Side-chain substitutions in a nanobody against an acyl carrier protein

The target was an acyl carrier protein from Hyphomicrobiales, possibly a single domain of it: MSDVSQRLMQLLEKQTGKSFADLDPATEFEAMGIDSFDFIELLFLIEDEFGVEIDYRANDVASRLKRVGDVVAIVEERVAAKDEGMMMGALPAAAS

The starting nanobody (VHH) had this sequence: EVQLVESGGGLVQAGGSLRLSCVASGITYPSSLMAWYRQPPGNERDWVATITVVSPFYADSVKGRFTVSRDNAKNTLYLQMNSLEPEDTATYYCWDQEDDIWGQGTLVTVSS

Here is the predicted structure of the unmutated complex.
């Protein structure tokens, strides 16, 4: 299990109050009882935690980021792209 | 049109192994996340394993026995199932997160 996915699951549990002992990526956020405000806050927390941008609009959120797996996929993709750029010439940050 | 086709299912004795394949056709790019699910006879569909661009995840019931992998050049998702138990009997489905589509399923029967 990657560090990104584990940190992401911790954020999801904190925000929703639900346990993700078994990750089911097809689970819809609406089925978990997560309203639009909670979901937008979740995205903001994710962007801040990982230092990435997740572009969204109301229609895009409803159609493209409706399931847990949608968020996992985009976050891991953005973090991988960020880490690749950092490896090309960046000095390691202090312990983070 | 994007389609997923599972194969490799069949009848196997307890303790045996099977390797399932899920071939994606009509895809122009590999999906960032794919998953295996299973539906035991008369029961709900359960999540089995996920693979992302980074690493795999497994349900607790299959950890150490099943391995998910993929070959992006062939647009194929695999599930290696070892130490099979009768409780693993189910129709196995693959799911493609990007297109939100499911395959038709492949039946695995594990006899004691």
């Amino acid at each position: 299990m990657s560090d990104v996915s584990q940190r992401l699951m911790q954020l999801l549990e904190k925000q929703t109050g639900k346990s993700f002992a078994d990750l089911d990526p097809a689970t819809e956020f609406e089925a978990m009882g997560i309203d639009s405000f909670d979901f937008i806050e979740l995205l903001f927390l994710i962007e801040d935690e990982f230092g990435v941008e997740i572009d969204y609009r109301a229609n895009d959120v409803a159609s493209r980021l409706k399931r847990v797996g949608d968020v996992v996929a985009i976050v891991e993709e953005r973090v991988a792209a960020k880490d690749e750029g950092m490896m090309m010439g960046a000095l390691p940050a202090a312990a983070s | 049109e994007v389609q997923l086709v599972e194969s490799g299912g069949g009848l196997v004795q307890a303790g045996g192994s099977l390797r399932l394949s899920c071939v994606a056709s009509g895809i122009t790019y590999p999906s960032s996340l794919m998953a295996w699910y299973r539906q035991p006879p008369g029961n709900e569909r359960d999540w089995v394993a996920t693979i992302t661009v980074v690493s795999p995840f497994y349900a607790d019931s299959v950890k150490g026995r099943f391995t998910v992998s993929r070959d992006n050049a062939k647009n194929t998702l695999y599930l290696q199932m070892n130490s099979l138990e009768p409780e693993d009997t189910a129709t196995y489905y693959c799911w493609d997160q990007e297109d939100d589509i499911w395959g038709q399923g492949t039946l695995v029967t594990v006899s004691s």

Residues are numbered sequentially along each chain, not by an antibody scheme. All structures and effects on binding came from computation, and none from experiment.

The site combined helical target residues (Ser5, Gly69, Asp70, Val72, Ala73, Glu76) with loop residues (Ser2, Asp22 to Ala26, Arg67), placing small nonpolar groups among several acids. At the start, the nanobody's framework residues Tyr37 and Trp47 lay against the target's 22–26 loop, and Leu33 in CDR1 covered target Gly69, Val72 and Ala73. CDR2 reached target Ser2, Ser5, Pro25 and Glu76, while CDR3 met Pro25, Ala26, Arg67 and Asp70. Each trial made substitutions in the template, meaning the best nanobody so far, and was compared with it.

Trial 1. Binding after Thr50Gly/Ser55Met/Phe57Asp was predicted to be weaker. In the template's CDR2, Thr50 had rested on target Pro25 and Phe57 on Ser5, while Ser55 grazed Ser2. Glycine removes a side chain and loosens the backbone, which may have cost support at Pro25, but the variant could not be placed reliably, so the cause stayed uncertain. The starting design remained the template.

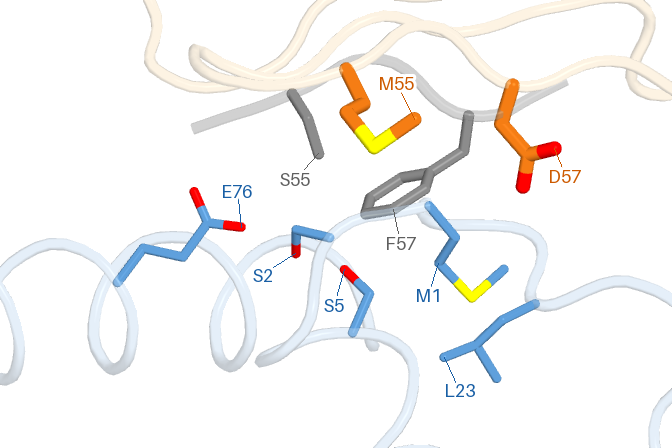
Phe57Asp and Ser55Met near target Met1, Ser2, Ser5 and Glu76, with old side chains in gray, new ones in orange and target residues in blue. Here and below, any dashes link polar atoms that lie close in one sampled model; the text counts only contacts that most of the models share.

Trial 2. With Thr50Leu/Trp95Leu, predicted binding deteriorated sharply. Trp95 in CDR3 had spanned target Pro25, Ala26 and Arg67, beside the contact of Thr50 with Pro25. No dependable model of the complex emerged. Leucine is hydrophobic but lacks tryptophan's broad, flat face, so lost coverage was one plausible cause. The pair was dropped.

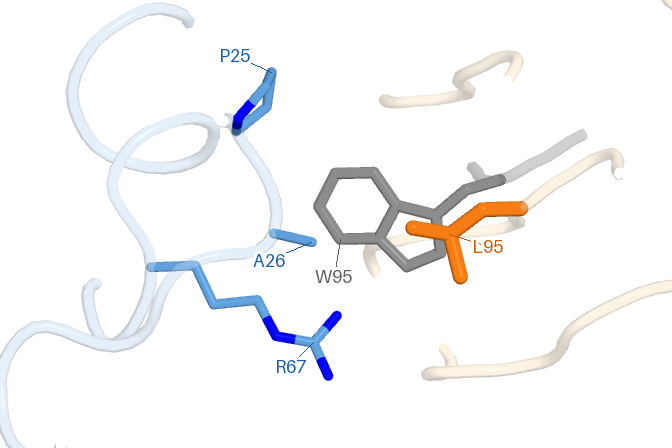
Trp95Leu beside target Pro25, Ala26 and Arg67.

Trial 3. In the Leu33Phe/Asp100Tyr variant, the modelled bond with the target was much weaker than in the template. Leu33 had fitted against target Gly69, Val72 and Ala73, and Asp100 in CDR3 had formed a salt bridge with target Arg67. A rigid ring might have crowded the helix, and tyrosine could not supply the negative charge. Without a trustworthy pose these explanations could not be separated, and neither substitution was kept.

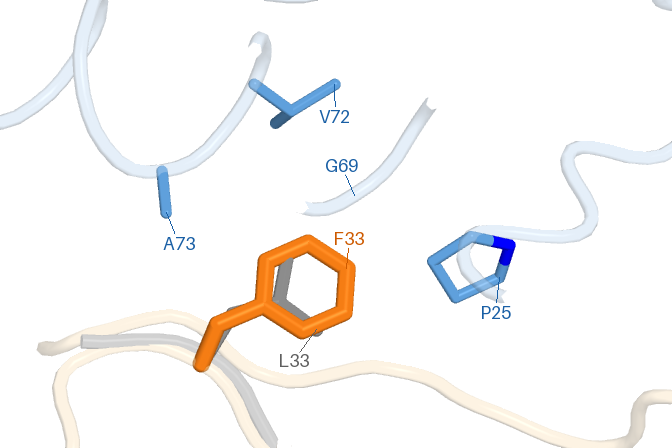
Leu33Phe near target Pro25, Gly69, Val72 and Ala73, with the variant overlaid on the template's pose.

Trial 4. Relative to the template, Val54Thr/Phe57Asp strengthened the predicted interaction. Val54 in CDR2 had packed against target Ser2 and Glu76, whereas threonine only brushed Glu76. Asp57 gave up the ring's contact with target Ser5 but lay against Met1 and hydrogen-bonded to its backbone. Polar side chains may have suited this edge of the site. Phe57Asp had also appeared in trial 1, so its effect evidently had to be read alongside its companions. This variant became the template.

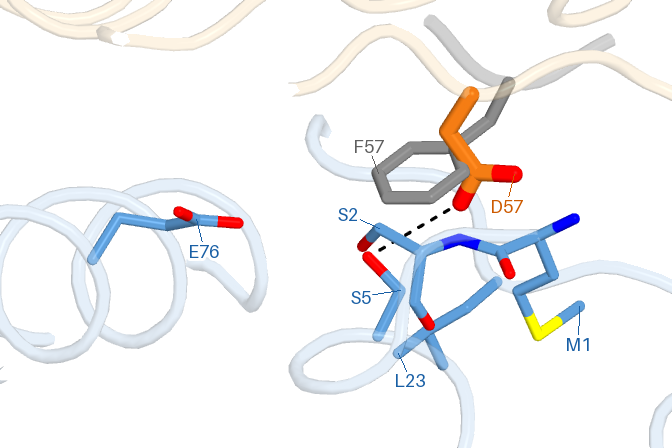
Phe57Asp among target Met1, Ser2, Ser5, Leu23 and Glu76.

Trial 5. Binding after Ala35Tyr/Thr50Glu/Pro56Glu was computed to be far weaker. Ala35 in CDR1 and Thr50 had made only glancing contact with target Pro25, as had Pro56 in CDR2 with Ser2. The variant found no convincing pose. Light contact need not mean spare room for a tyrosine, and the glutamates brought negative charge toward an already acidic surface. The template was retained.

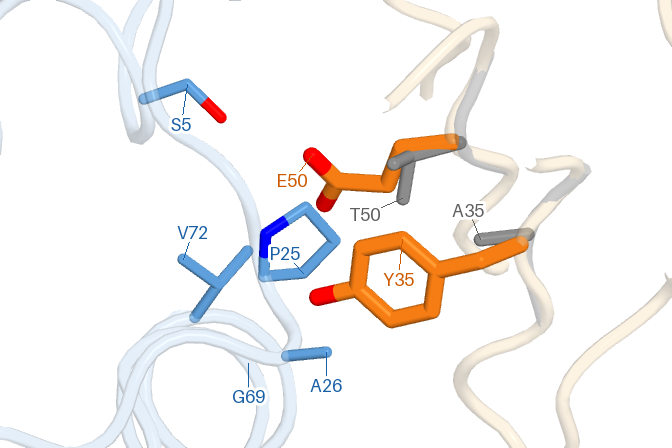
Thr50Glu and Ala35Tyr near target Pro25, Ala26, Gly69 and Val72, with the variant overlaid on the template's pose.

Trial 6. With Leu33Met/Thr52Val/Asp57Tyr, predicted binding improved, and the pose shifted. Met33 kept target Gly69 but exchanged Val72 and Ala73 for Pro25, Ala26 and Arg67. In CDR2, Thr52 had leaned on target Glu76; valine, similar in shape but nonpolar, settled against Pro25, Gly69, Val72 and Ala73. Tyr57 traded the backbone hydrogen bond at target Met1 for one to Ser5 and packed against Met1, Met9 and Pro25.

The nanobody's Trp47 and Thr50 also gained hydrogen bonds to target Asp24, although Ser32 lost its bond to Glu77 and Tyr37 left Ala26. Better coverage of nonpolar surface probably helped, and all three substitutions were carried forward.

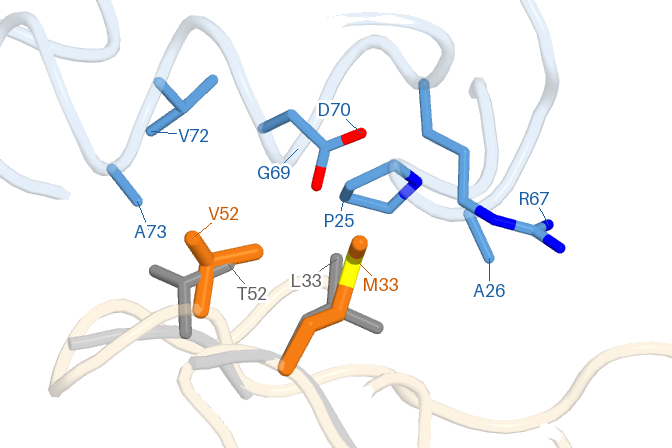
Leu33Met and Thr52Val near target Pro25, Ala26, Arg67, Gly69, Val72 and Ala73, with the old binder overlaid on the new pose.

Trial 7. In the Thr50Asn/Val52Gln variant, the predicted bond with the target was weaker than in the template. Asn50 lost threonine's hydrogen bond to target Asp24 and scarcely reached Pro25. Gln52 hydrogen-bonded to the backbone of target Ala73 but, in a shifted pose, abandoned Pro25, Gly69 and Val72. The new polar contact apparently did not repay the lost packing, and the variant was set aside.

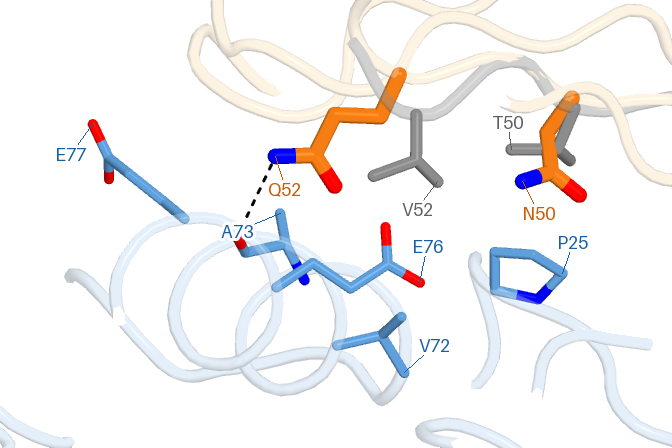
Val52Gln and Thr50Asn near target Pro25, Val72, Ala73 and Glu76, with the old binder overlaid on the new pose.

Trial 8. Relative to the template, Thr50Tyr/Val52Phe/Ser55Asn greatly weakened the modelled interaction. Tyr50 reached target Ser5, Pro25 and Val72 but lost the bond to Asp24. Phe52 lay farther along the target helix, on Ala73, Glu76 and Glu77, and Asn55 lost the hydrogen bond that Ser55 had made to Glu76. The pose moved, taking Met33 off target Pro25, Ala26 and Arg67. The rings were probably too large for the original seating, and the template stood.

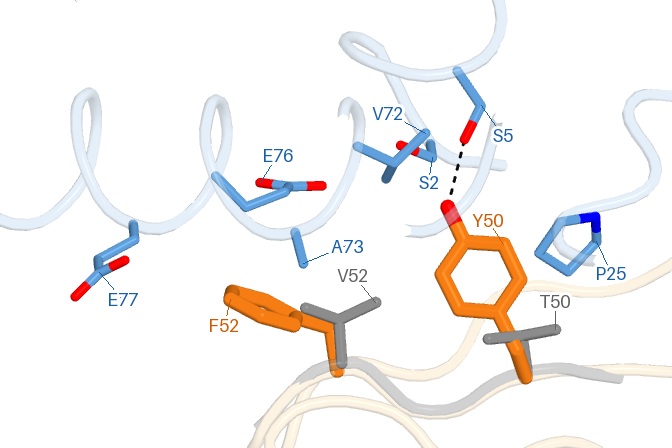
Val52Phe and Thr50Tyr near target Ser5, Pro25, Val72, Ala73, Glu76 and Glu77, with the old binder overlaid on the new pose.

Trial 9. Binding after Val52Met/Tyr57Ile was predicted to be much weaker. Met52 retained target Gly69 and Val72 but lost Pro25 and Ala73. Ile57 held only target Pro25, giving up Met1, Met9 and the hydrogen bond to Ser5. Both replacements were hydrophobic, which suggested that shape mattered as well as nonpolar character. Neither was adopted.

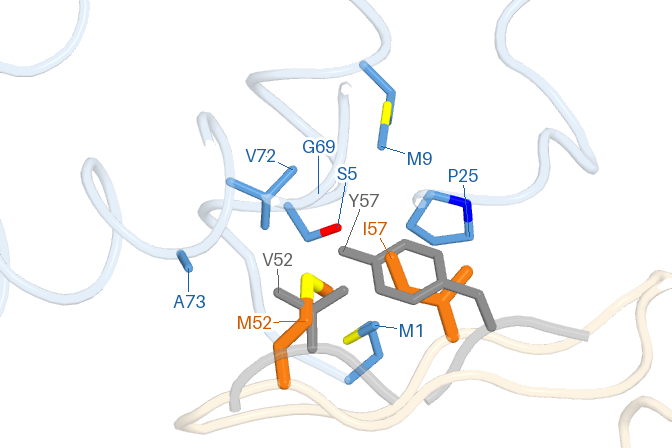
Val52Met and Tyr57Ile among target Met1, Ser5, Met9, Pro25, Gly69, Val72 and Ala73.

Trial 10. With Tyr57Trp/Trp95Tyr, computed binding deteriorated. Trp57 kept tyrosine's packing partners and added target Val72, though it lost the bond to Ser5. Tyr95 barely reached target Arg67, where tryptophan had covered both Arg67 and Ala26, and Met33 also withdrew from that loop region. Losses there may have outweighed the extra packing at position 57. The template was unchanged.

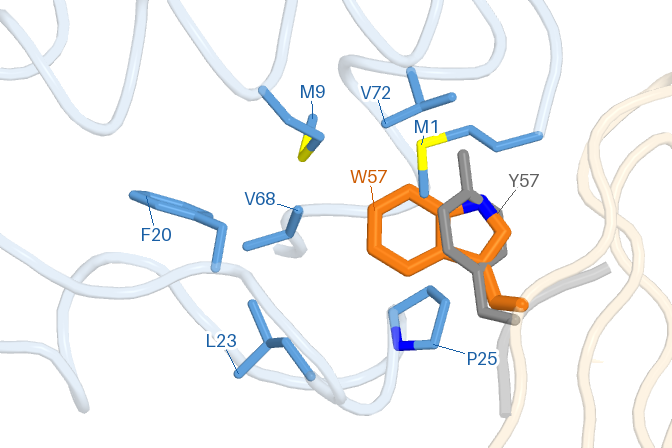
Tyr57Trp near target Met1, Met9, Pro25 and Val72.

Trial 11. In the Ser32Gly/Thr50Pro/Tyr57His/Asp100Arg variant, the modelled bond with the target was far weaker than in the template. The nanobody moved to a different surface. Pro50 and His57 left the region around target Pro25 for Phe44, with His57 hydrogen-bonding to Glu47 and Asp48. Arg100 formed salt bridges with target Asp35 and Asp38, whereas Asp100 had by now only skimmed Arg67. Gly32 lost serine's light touch on target Ala73. The new charge pairs apparently could not replace the original interface, and the variant was discarded.

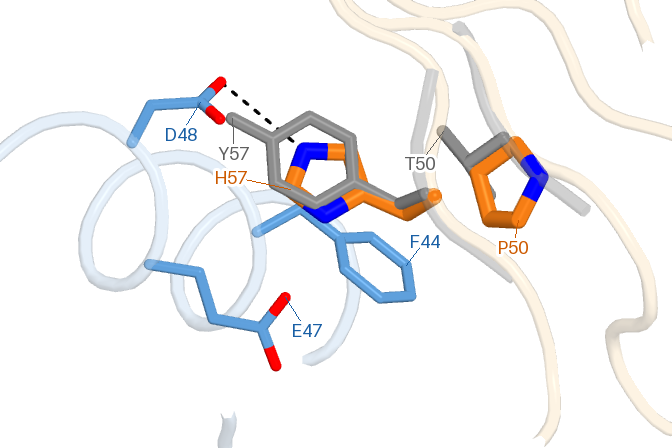
Tyr57His and Thr50Pro near target Phe44, Glu47 and Asp48, with the old binder overlaid on the new pose.

Trial 12. Relative to the template, Thr50Pro/Val52Pro/Ser55Tyr/Tyr57Trp made the predicted interaction much weaker. The replaced residues had hydrogen-bonded to target Asp24, Glu76 and Ser5 and covered the patch around Pro25. No reliable pose was obtained. Proline restricts the backbone and lacks an amide hydrogen, so the prolines may have distorted CDR2. Nothing was carried forward.

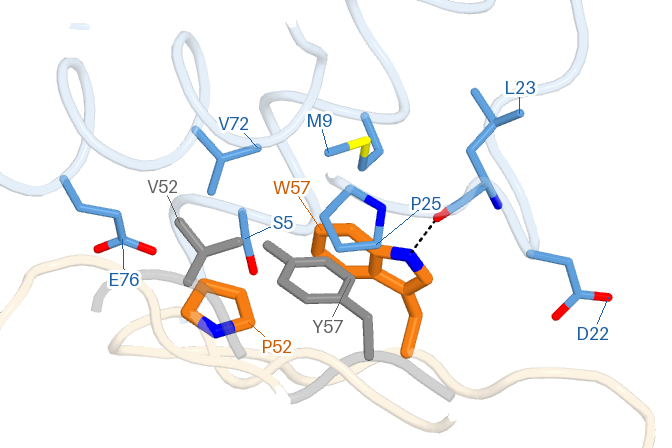
Tyr57Trp and Val52Pro near target Ser5, Met9, Pro25, Val72 and Glu76.

Trial 13. Binding after Val53Leu/Tyr57Phe was predicted to be stronger. Leu53 in CDR2 packed against target Ala73, as valine had. Phe57 gave up the hydrogen bond to target Ser5 but kept Met1, Met9 and Pro25 and added Val72. The nanobody's Trp47 and Asp60 also gained contact with target Asp22. The hydroxyl thus seemed dispensable in this largely nonpolar patch, although the gain could not be assigned to either substitution alone. This became the template.

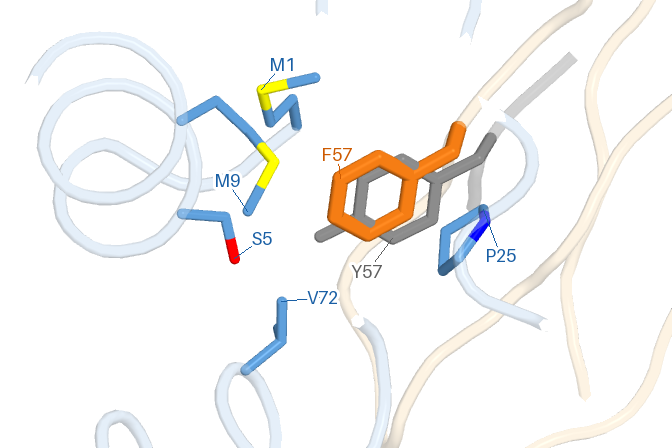
Tyr57Phe among target Met1, Ser5, Met9, Pro25 and Val72.

Trial 14. With Ser32Gln/Leu53Pro/Phe57Arg/Tyr58Thr, modelled binding deteriorated markedly, and the pose shifted. Arg57 formed a salt bridge with target Asp3 and touched Ser5, but left the nonpolar patch that phenylalanine had covered. Pro53 lost target Ala73, and Gln32 and Thr58 lost their predecessors' faint contacts with Ala73 and Asp22, respectively. An exposed salt bridge was probably poor compensation for that packing. The template was kept.

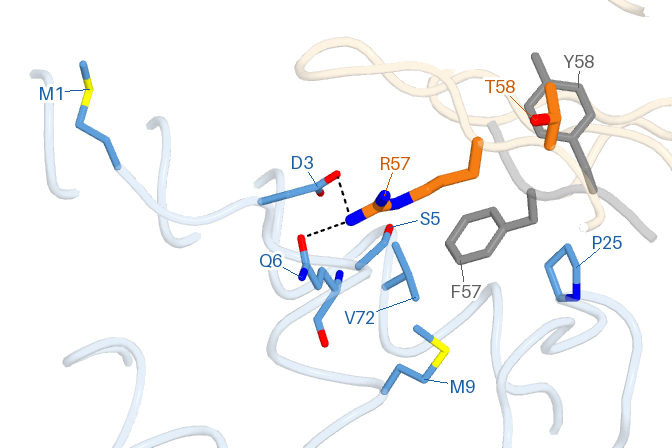
Phe57Arg and Tyr58Thr with target Met1, Asp3, Ser5, Met9, Pro25 and Val72.

Trial 15. In the Ser55His/Trp95Ile variant, the computed bond with the target was much weaker than in the template. His55 preserved the hydrogen bond to target Glu76 and added packing on Ser2, Ser5 and Glu76. Ile95, however, made no lasting contact where tryptophan had covered target Ala26 and Arg67, and framework packing on target Asp24 and Pro25 was lost. As in trials 2 and 10, removal of Trp95 was a likely contributor, though never isolated. The pair was not kept.

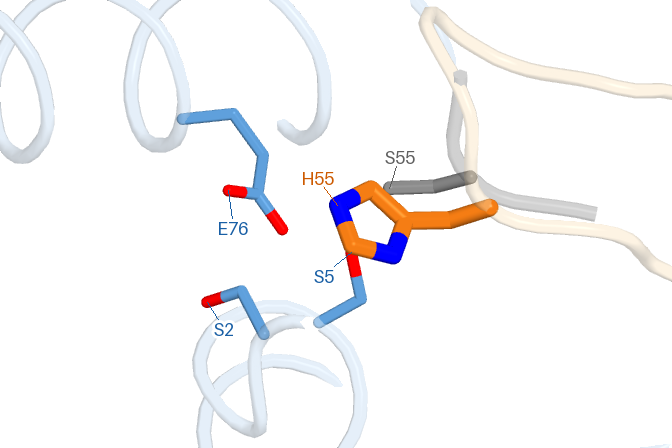
Ser55His beside target Ser2, Ser5 and Glu76.

Trial 16. Relative to the template, Ser32Pro/Met33Ile/Pro56Leu/Asp99Tyr strengthened the predicted interaction. The substituted residues' own contacts did not explain this: Ile33 kept only target Gly69, giving up Pro25, Ala26 and Arg67, while Pro32, Leu56 and Tyr99 (in CDR3) made no steady contact. Elsewhere, Leu53 gained packing on target Glu76, and Thr54 hydrogen-bonded to it through both backbone and side chain. Trp47 and Thr50 lost their bonds to target Asp24, and Val52 left Pro25. The substitutions may have acted indirectly by reshaping the loops, and all were carried forward.

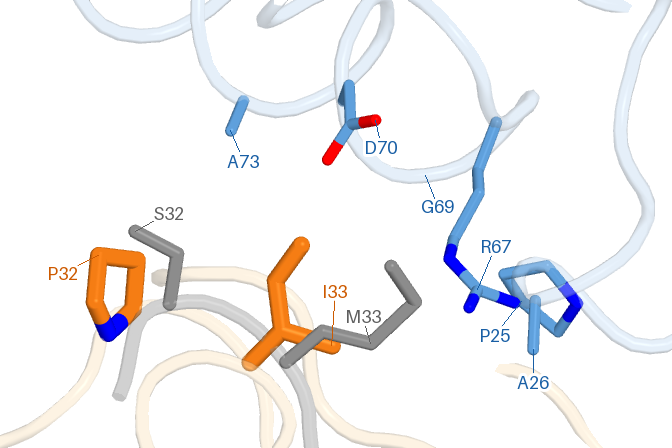
Met33Ile and Ser32Pro near target Pro25, Ala26, Arg67, Gly69 and Ala73.

Trial 17. Binding after Val52Leu/Phe57Tyr was expected to be far weaker. Leu52 kept target Val72 but exchanged Ala73 for Glu76. Tyr57 left target Pro25 and Val72 for Met1, Leu23 and a hydrogen bond to the Ser2 backbone. As the pose shifted, Leu53 lost its packing and Thr54 its backbone bond to target Glu76. Tyrosine had been accommodated in trial 6, so the longer residue at 52 or the altered surroundings were plausible causes. The template was retained.

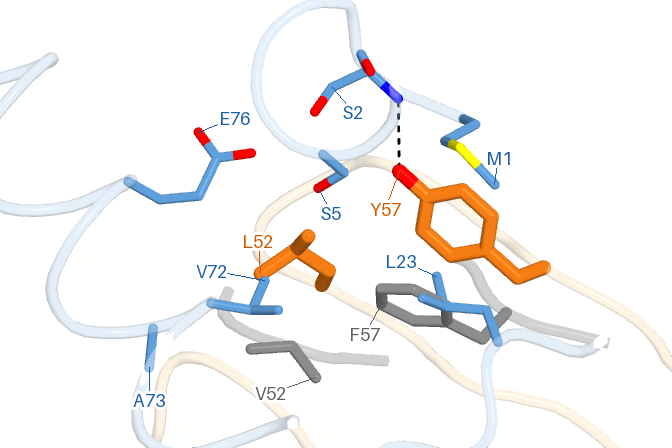
Val52Leu and Phe57Tyr among target Met1, Ser2, Leu23, Val72, Ala73 and Glu76.

Trial 18. With Ser55Arg/Phe57Arg, predicted binding deteriorated steeply. Ser55 had held target Glu76 through its backbone and hydroxyl, and Phe57 had covered Pro25 and Val72. The variant yielded no credible pose. Despite the target's acidity, long charged side chains probably could not replace these close-fitting contacts, and both were dropped.

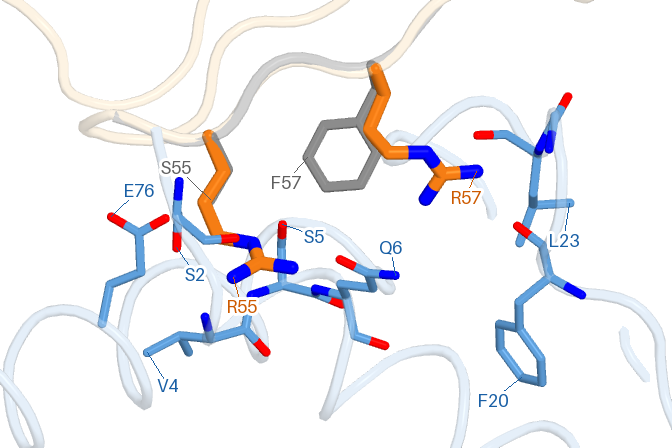
Phe57Arg and Ser55Arg near target Ser2, Ser5, Asp22, Leu23 and Glu76, with the variant overlaid on the template's pose.

The best design was that of trial 16, which had a confidently modelled interface and was predicted to bind far better than the start. Its net changes were Ser32Pro/Leu33Ile/Thr52Val/Val53Leu/Val54Thr/Pro56Leu/Asp99Tyr, position 57 having returned to phenylalanine.

Its sequence was: EVQLVESGGGLVQAGGSLRLSCVASGITYPSPIMAWYRQPPGNERDWVATIVLTSLFYADSVKGRFTVSRDNAKNTLYLQMNSLEPEDTATYYCWDQEYDIWGQGTLVTVSS

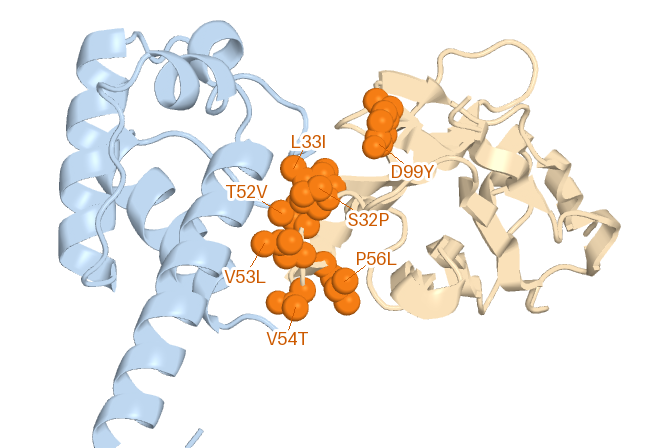
The whole final complex, with the target in pale blue, the binder in pale orange and the side chains that differ from the start as orange spheres.

For this target, the predictions favored closely fitted nonpolar residues over target Pro25, Gly69, Val72 and Ala73: an aliphatic side chain at nanobody position 33, a compact valine at 52, leucine at 53 and phenylalanine at 57. Beside them, they favored small hydroxyl residues, Thr54 and Ser55, to hold target Glu76. The target's 22–26 loop was carried by the nanobody's Tyr37, Trp47, Thr50 and Trp95, with Lys63 forming a salt bridge to target Asp22 and Gln97 hydrogen-bonding to target Asp70.

Because substitutions always came in groups, the cautions are inferences. The predictions argued against replacing Thr50, Ser55 or Trp95, enlarging Val52, introducing proline at 50, 52 or 53, and trading nonpolar packing for arginine salt bridges simply because the target is acidic.